Engineer: The target is a bacterial DNA-binding protein: MISVIDTNILLDIFLPDPLHGESSLKLLEEVYSQGSIIICDIVYCELAPQFKEKGVLDESLEKIGISILNANTDTLYKAGLLWLQYRKHQKSRERIIPDFIIGSFAMVQGDRLITRDRGFYRDYFKGLKLNLG

The starting design is a 74-residue minibinder: NNSSSSSEQIEVLIDFLESLLSIYKKQLEKYKKKYEKADSDSEEAKELKEIIEELERRIDILKKWIRRLEQESQ

This is the structural model for those sequences.
């Protein structure tokens, strides 16, 4: 099973977040026991501001066994179409392209998404498996 | 067996957190040495102090998490 990890789950662990961190860590461990863990390149970009040195970020990802994959054009196209649908149904523009790339990456290049933002992904990414089910 | 797996999984978490703790401790030592050499009123010293304080905060939380997980494995 290939699990795609959302930025906030990793930030919960790396910052670490005193409120969400232990639950995100336990979730990540259970996911790790069930298969491989990947992130798309956009997630790497969103992690980078929290590390003063690139080597520290790279070593941290290596230690938890996370592989990085680029979003392919099937992922990017789906993200664009889902972004369009979001814009048609929402007056607010609270969600931006990275959220749609992450969800589409999980649908196209993974088996599930691991996230704390279950409502958004449930509502806009039909058929996407979330967390442990 | 699932109960043995759960205990083994807690040890995996502790090993990961100790690795992350080690990474942050090495960075803390590096920036403390730089801070000792910086002029105490300089902008460099202020930036180094902020980095040191953030690393100390991260280390303190990771230590608490490790202690809690060790208690859970008892």
């Amino acid at each position: 099973m290939i699990s795609v990890i959302d930025t906030n789950i990793l930030l919960d662990i790396f910052l670490p977040d005193p409120l969400h961190g232990e639950s995100s860590l336990k979730l990540l461990e259970e996911v790790y026991s069930q298969g491989s863990i990947i992130i798309c390149d956009i997630v790497y970009c969103e992690l980078a501001p929290q590390f003063k040195e690139k080597g520290v970020l790279d070593e941290s990802l290596e230690k938890i066994g996370i592989s990085i994959l680029n979003a392919n054009t099937d992922t990017l196209y789906k993200a664009g179409l889902l972004w369009l649908q979001y814009r048609k149904h929402q007056k607010s523009r609270e969600r931006i392209i990275p959220d749609f790339i992450i969800g589409s990456f999980a649908m196209v290049q993974g088996d599930r998404l691991i996230t704390r933002d279950r409502g958004f992904y449930r509502d806009y990414f039909k058929g996407l498996k979330l967390n442990l089910g | 067996n699932n109960s043995s797996s759960s205990s083994e999984q807690i040890e995996v978490l502790i090993d990961f957190l100790e690795s992350l703790l080690s990474i942050y401790k090495k960075q803390l030592e590096k920036y403390k040495k730089k801070y000792e050499k910086a002029d105490s009123d300089s902008e460099e010293a202020k930036e180094l102090k902020e980095i040191i304080e953030e690393l100390e905060r991260r280390i303190d939380i990771l230590k608490k998490w490790i202690r809690r997980l060790e208690q859970e494995s008892q």

How does it sit?

Analyst: Two helices lie against the target. The first runs past target Glu29, Leu25, Phe14 and Lys63 toward Glu53, and the second returns over target Leu15, Pro16 and Glu22. Every structure and binding change here is a computed prediction, unconfirmed by measurement.

Engineer: Take Y24I/W65Y. Binder Tyr24 hydrogen-bonds to the backbone of target Phe14, and binder Trp65 rests on target Ile13, Pro16, Gly21, Glu22 and Leu25.

Analyst: This variant is predicted to impair binding severely, and no reliable pose emerges. Isoleucine cannot make that hydrogen bond, and tyrosine covers less surface than tryptophan, so either could be responsible.

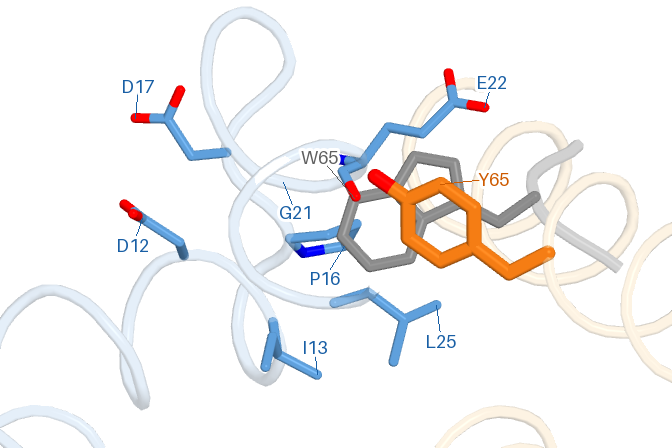
W65Y near target Ile13, Pro16 and Leu25, with the old side chain gray, the new one orange and target residues blue. Dashes in these pictures mark polar contacts in a single prediction; only those that persist from model to model count as bonds in the text.

Engineer: What about L20V/I23V? Binder Leu20 touches target Phe14, and binder Ile23 touches target Glu59.

Analyst: That is expected to hurt. Binder Val20 keeps its contact, but Val23 has no steady partner. The shorter side chains probably leave the packing looser.

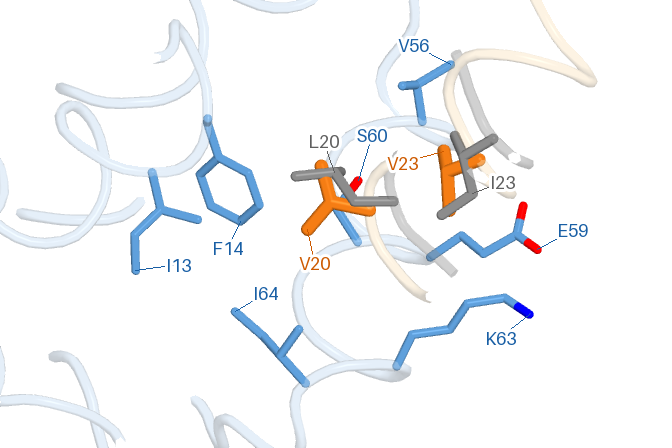
L20V/I23V near target Phe14 and Glu59.

Engineer: L13E/W65R replaces binder Leu13, which lies on target Leu25, Lys26 and Glu29, along with the tryptophan.

Analyst: It is predicted to bind far more weakly, with no trustworthy placement. Both replacements put charge into largely nonpolar packing, where shedding water is likely costly.

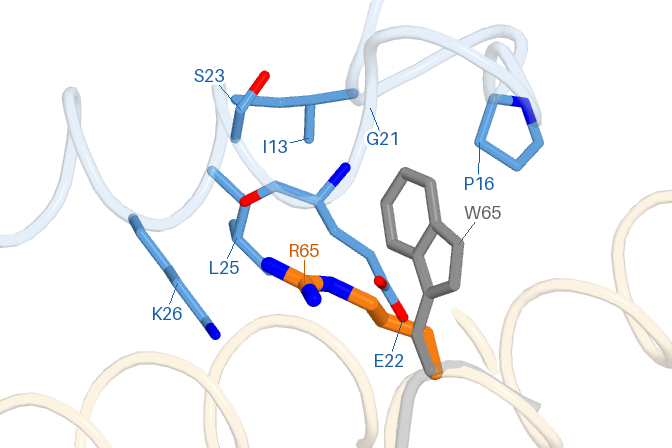
W65R near target Pro16, Glu22 and Leu25, with the variant laid onto the earlier pose.

Engineer: And F16Y/Q27T? Binder Phe16 meets target Ile13, Lys63 and Ile64, while binder Gln27 meets target Val56.

Analyst: The pair is predicted to diminish binding. The pose shifts, binder Tyr16 trades target Ile13 for Phe14 and Ser60, and binder Thr27 loses contact. The added hydroxyl may fit poorly, or threonine may be too short.

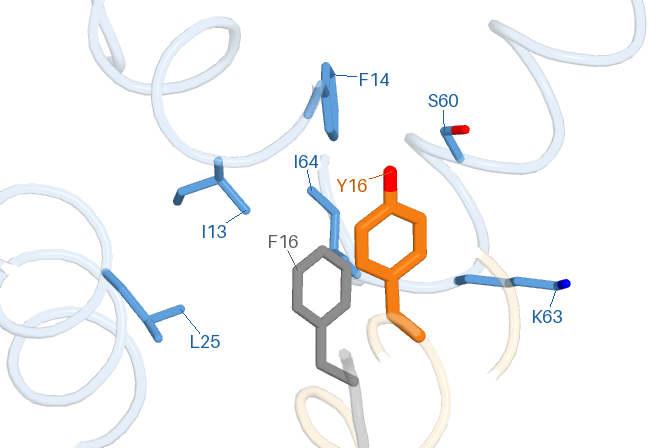
F16Y among target Ile13, Phe14, Ser60, Lys63 and Ile64.

Engineer: In I51Y/E53D, binder Ile51 touches target Lys52, and binder Glu53 has no steady partner.

Analyst: This is predicted to boost binding greatly and becomes the best design so far. Binder Tyr51 stays on target Lys52, binder Tyr31 joins it, and binder Gln27 gains a hydrogen bond to target Glu53. Aromatic rings suit lysine's long carbon chain, which may explain the gain, although a contribution from the noncontacting binder Asp53 cannot be excluded.

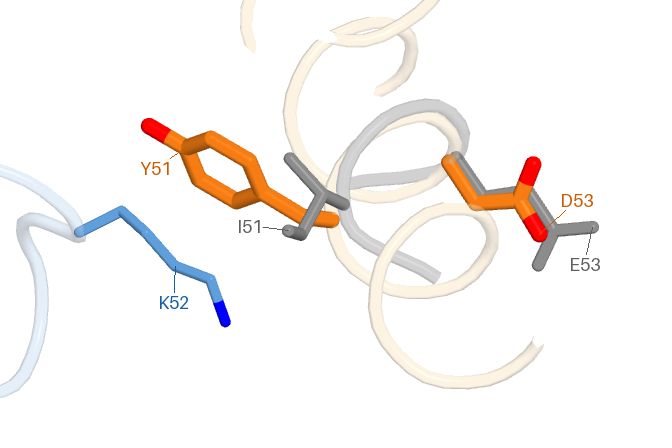
I51Y/E53D, with target Lys52.

Engineer: On that background, consider I23L/E72Y. Binder Ile23 sits against target Glu59, and binder Glu72 now only grazes target Lys26.

Analyst: It is expected to hurt. Binder Leu23 keeps the same partner, Tyr72 finds none, and binder Tyr24 picks up target Phe51. These contacts don't explain the decline.

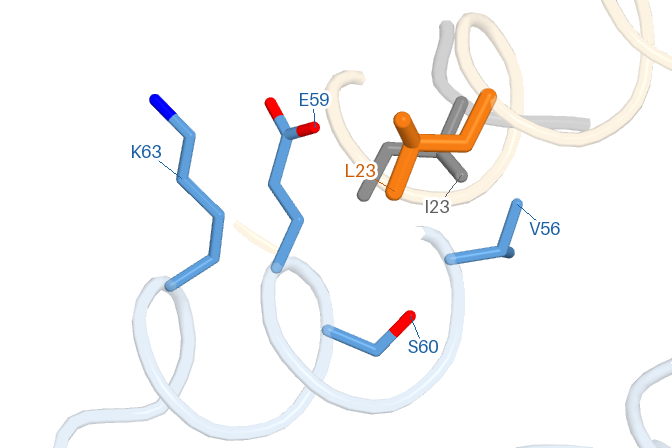
I23L near target Val56, Glu59 and Lys63.

Engineer: S19Q/W65K changes binder Ser19, against target Lys63, and the tryptophan over target Pro16 and Leu25.

Analyst: Binding is predicted to be much weaker, and the pose becomes uncertain. Lysine presumably cannot supply a broad, flat ring's packing. Every tryptophan replacement has fared badly, though always alongside another change.

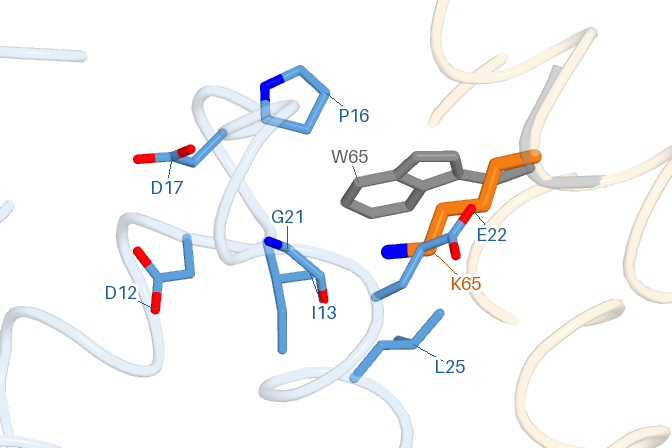
W65K near target Ile13, Pro16 and Leu25, with the variant laid onto the earlier pose.

Engineer: How about Q9M/E54V? Binder Gln9 lies on target Glu29, and binder Glu54 brushes target Leu15.

Analyst: They are predicted to impair binding. Binder Met9 spreads over target Glu29, Glu30 and Ser33, while binder Val54 makes no lasting contact. A greasy side chain may gain little on such a polar patch.

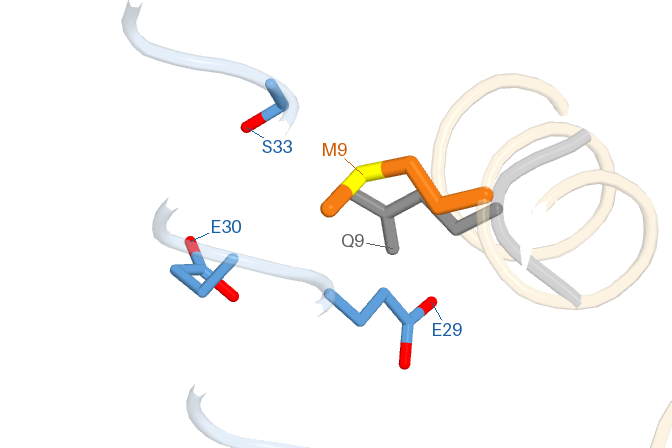
Q9M beside target Glu29, Glu30 and Ser33.

Engineer: Now N1K/R58W. Binder Asn1 has no steady contact. Binder Arg58 hydrogen-bonds to the backbone of target Leu15 and Gln50 and leans on Leu15 and Pro16.

Analyst: This is expected to hurt badly, leaving no dependable pose. Arginine can donate hydrogen bonds to several backbone carbonyls at once, which a rigid tryptophan probably cannot reproduce.

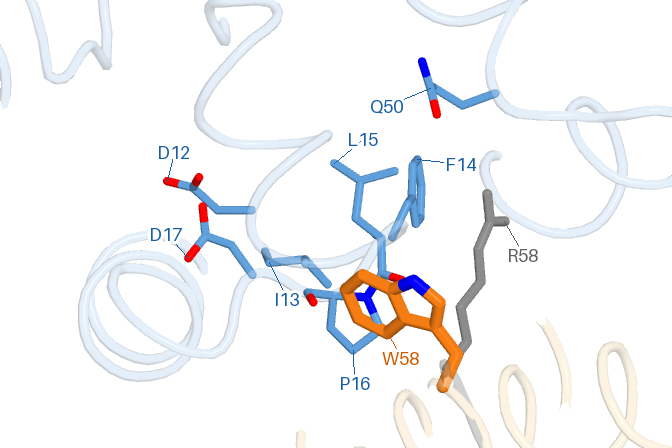
R58W near target Leu15, Pro16 and Gln50, with the variant laid onto the earlier pose.

Engineer: Y31F/Y51E alters both binder tyrosines on target Lys52. Tyr31 also hydrogen-bonds to target Glu53.

Analyst: The variant is predicted to diminish binding sharply. The pose moves, and neither new residue holds the target. Glutamate gains no salt bridge to the lysine, suggesting that this site prefers ring packing, though the lost hydroxyl at binder position 31 may also matter.

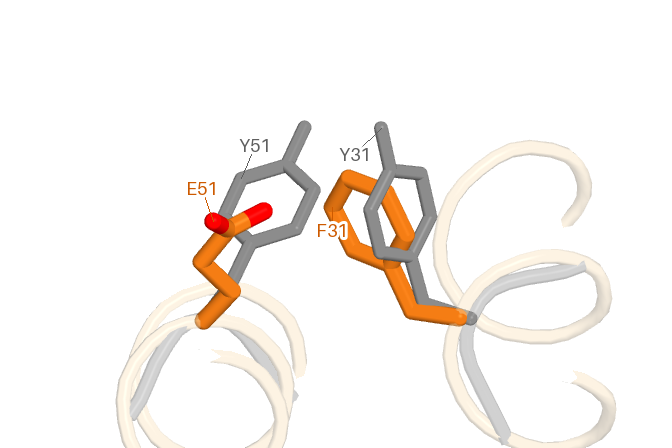
Y31F/Y51E, with the old binder laid onto the new pose and no target residue close enough to draw.

Engineer: What of L17K/R57Y? Binder Leu17 touches target Leu25, and binder Arg57 hydrogen-bonds to the backbone of target Leu15 and Pro16.

Analyst: It is predicted to bind more weakly. Binder Lys17 keeps its contact, but Tyr57 only skims the target, and binder Arg58 loses its bond to target Leu15. Lost backbone bonds or a charge beside leucine could account for it.

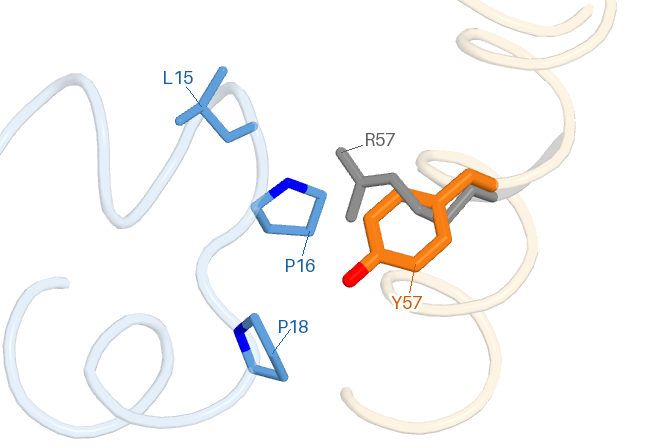
R57Y near target Leu15, Pro16 and Pro18.

Engineer: N1H/Y31E changes the binder's free first residue and its Tyr31, which holds target Lys52 and Glu53.

Analyst: That is expected to hurt. Binder His1 stays free, while binder Glu31 lands near target Glu53, probably exchanging a hydrogen bond for repulsion.

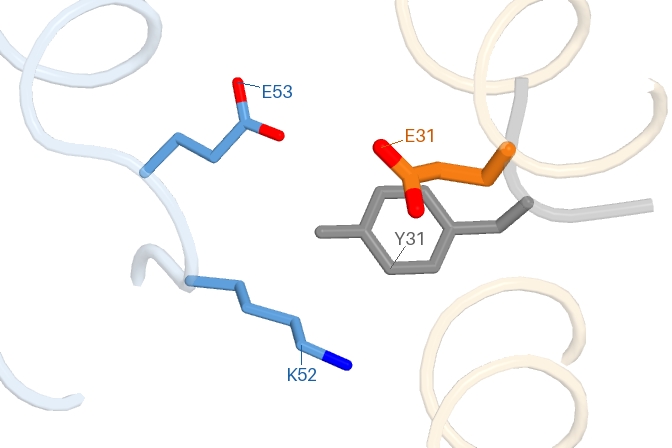
Y31E near target Lys52 and Glu53.

Engineer: In K30P/R68Q, binder Lys30 forms a salt bridge with target Glu53, and binder Arg68 forms one with target Glu22.

Analyst: These are predicted to impair binding greatly. Both bridges vanish, with binder Pro30 out of contact and Gln68 scarcely reaching target Glu22. Proline may also distort the first helix.

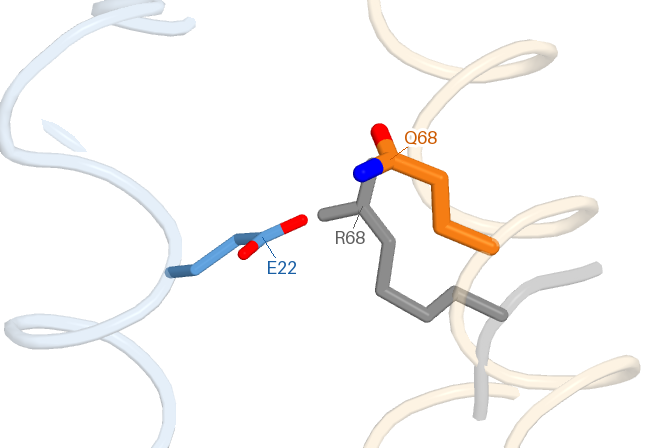
R68Q beside target Glu22.

Engineer: And Y51H/E54L? Binder Tyr51 rests on target Lys52, and binder Glu54 lightly touches target Leu15.

Analyst: The pair is predicted to diminish binding steeply. Binder His51 still meets the lysine, Leu54 has no steady partner, and binder Arg57 loses both backbone bonds. The smaller ring may pack less well, or binder Glu54 may have helped position that arginine.

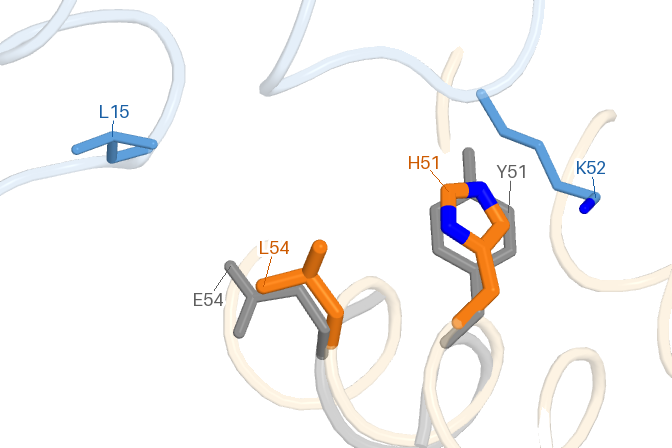
Y51H/E54L near target Leu15 and Lys52.

Engineer: N1S/R58L replaces the binder's unengaged Asn1 and its Arg58, bonded to the backbone of target Leu15 and Gln50.

Analyst: It is expected to hurt severely, with no convincing pose. Leucine's side chain cannot hydrogen-bond. Since the first residue has no partner, losing the arginine is the likelier cause, as with R58W.

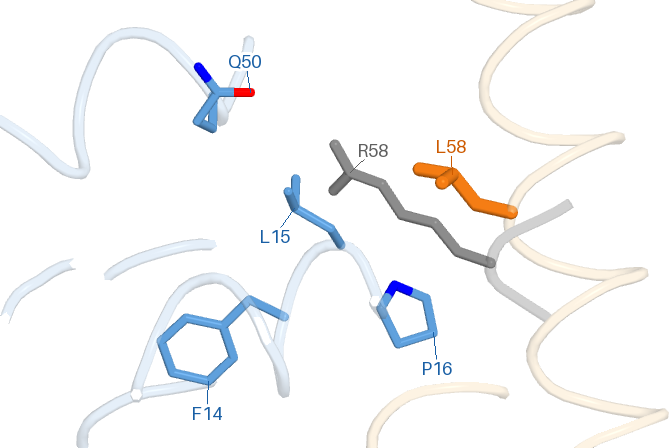
R58L near target Leu15, Pro16 and Gln50.

Engineer: What about V12R/E72R? Binder Val12 touches target Tyr32, and binder Glu72 is just within reach of target Lys26.

Analyst: This is predicted to improve binding and is now the best design so far. Binder Arg12 lies on target Tyr32 and hydrogen-bonds to its backbone, while binder Arg72 forms a salt bridge with target Glu29. Positive charge plausibly suits this glutamate-rich helix, though the two contributions aren't separated.

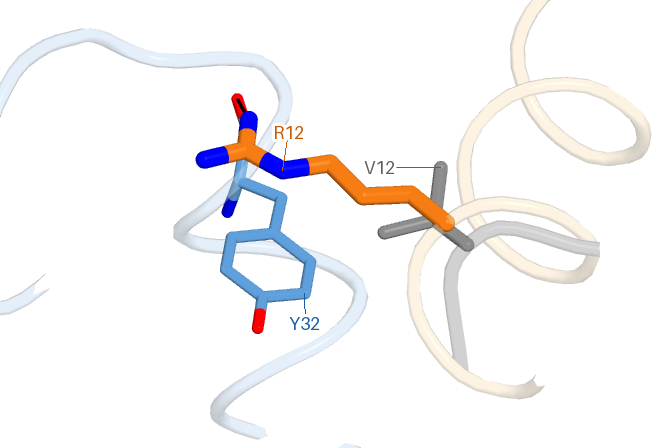
V12R beside target Tyr32.

Engineer: From there, take Y24E/Q27K. Binder Tyr24 bonds to the backbone of target Phe14. Binder Gln27 bonds to target Glu53 and touches Val56.

Analyst: The variant is predicted to bind more weakly. The pose shifts, and both positions lose contact. Glutamate cannot donate tyrosine's hydrogen bond, a likely cost, and lysine gains no salt bridge.

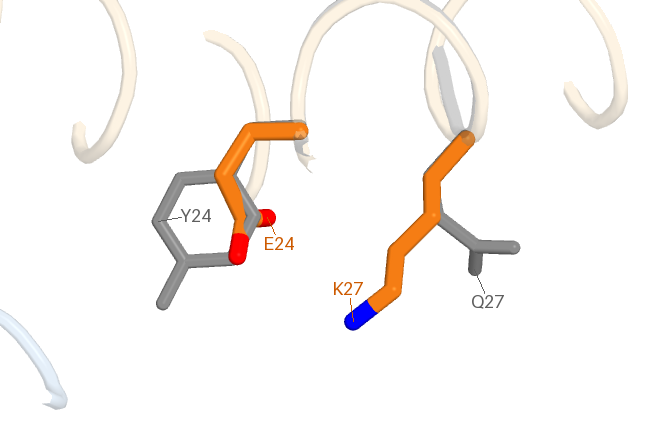
Y24E/Q27K, with the old binder laid onto the new pose and no target residue close enough to draw.

Engineer: And R12Q/R68K? Binder Arg12 holds target Tyr32, and binder Arg68 pairs with target Glu22.

Analyst: Binding is predicted to stay about the same, so neither is kept. Binder Gln12 retains the packing without the hydrogen bond, suggesting that bond is dispensable, and binder Lys68 preserves the salt bridge.

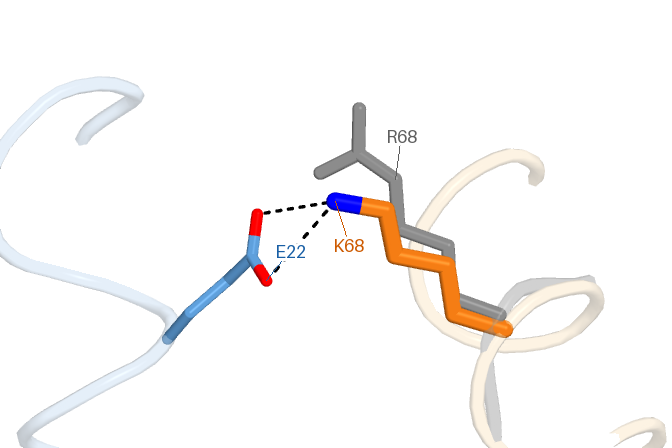
R68K beside target Glu22.

Engineer: Which design is best overall?

Analyst: The one carrying V12R/I51Y/E53D/E72R, predicted to bind far more tightly than the start, with a confidently modelled interface: NNSSSSSEQIERLIDFLESLLSIYKKQLEKYKKKYEKADSDSEEAKELKEYIDELERRIDILKKWIRRLEQRSQ

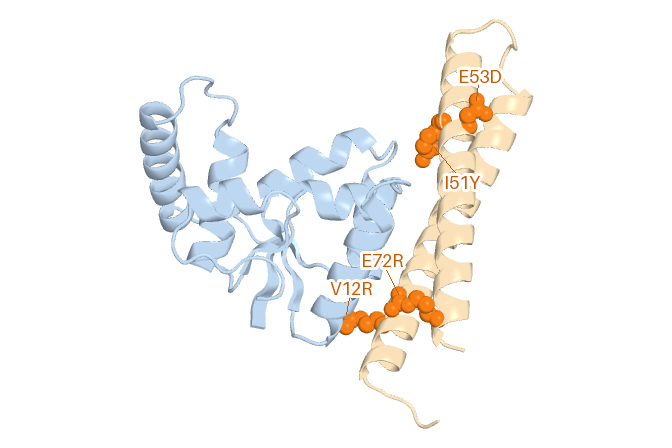
The final complex, with the target pale blue, the binder pale orange and the changed side chains as orange spheres.

Engineer: So what does this target want?

Analyst: Because replacements came in pairs, individual roles are inferences. The predictions favor a nonpolar core of binder Leu13, Phe16, Leu17, Leu20 and especially Trp65, covering target Ile13, Phe14, Pro16 and Leu25. They favor hydrogen-bond donors to the target backbone at binder Arg58 and Tyr24, and tyrosines at binder positions 31 and 51 against target Lys52. Around the rim, they favor positive charges at binder positions 30, 68 and 72, facing target Glu53, Glu22 and Glu29. They disfavor shrinking or charging the core, removing those donors, putting an acid beside target Glu53, and placing proline within a helix.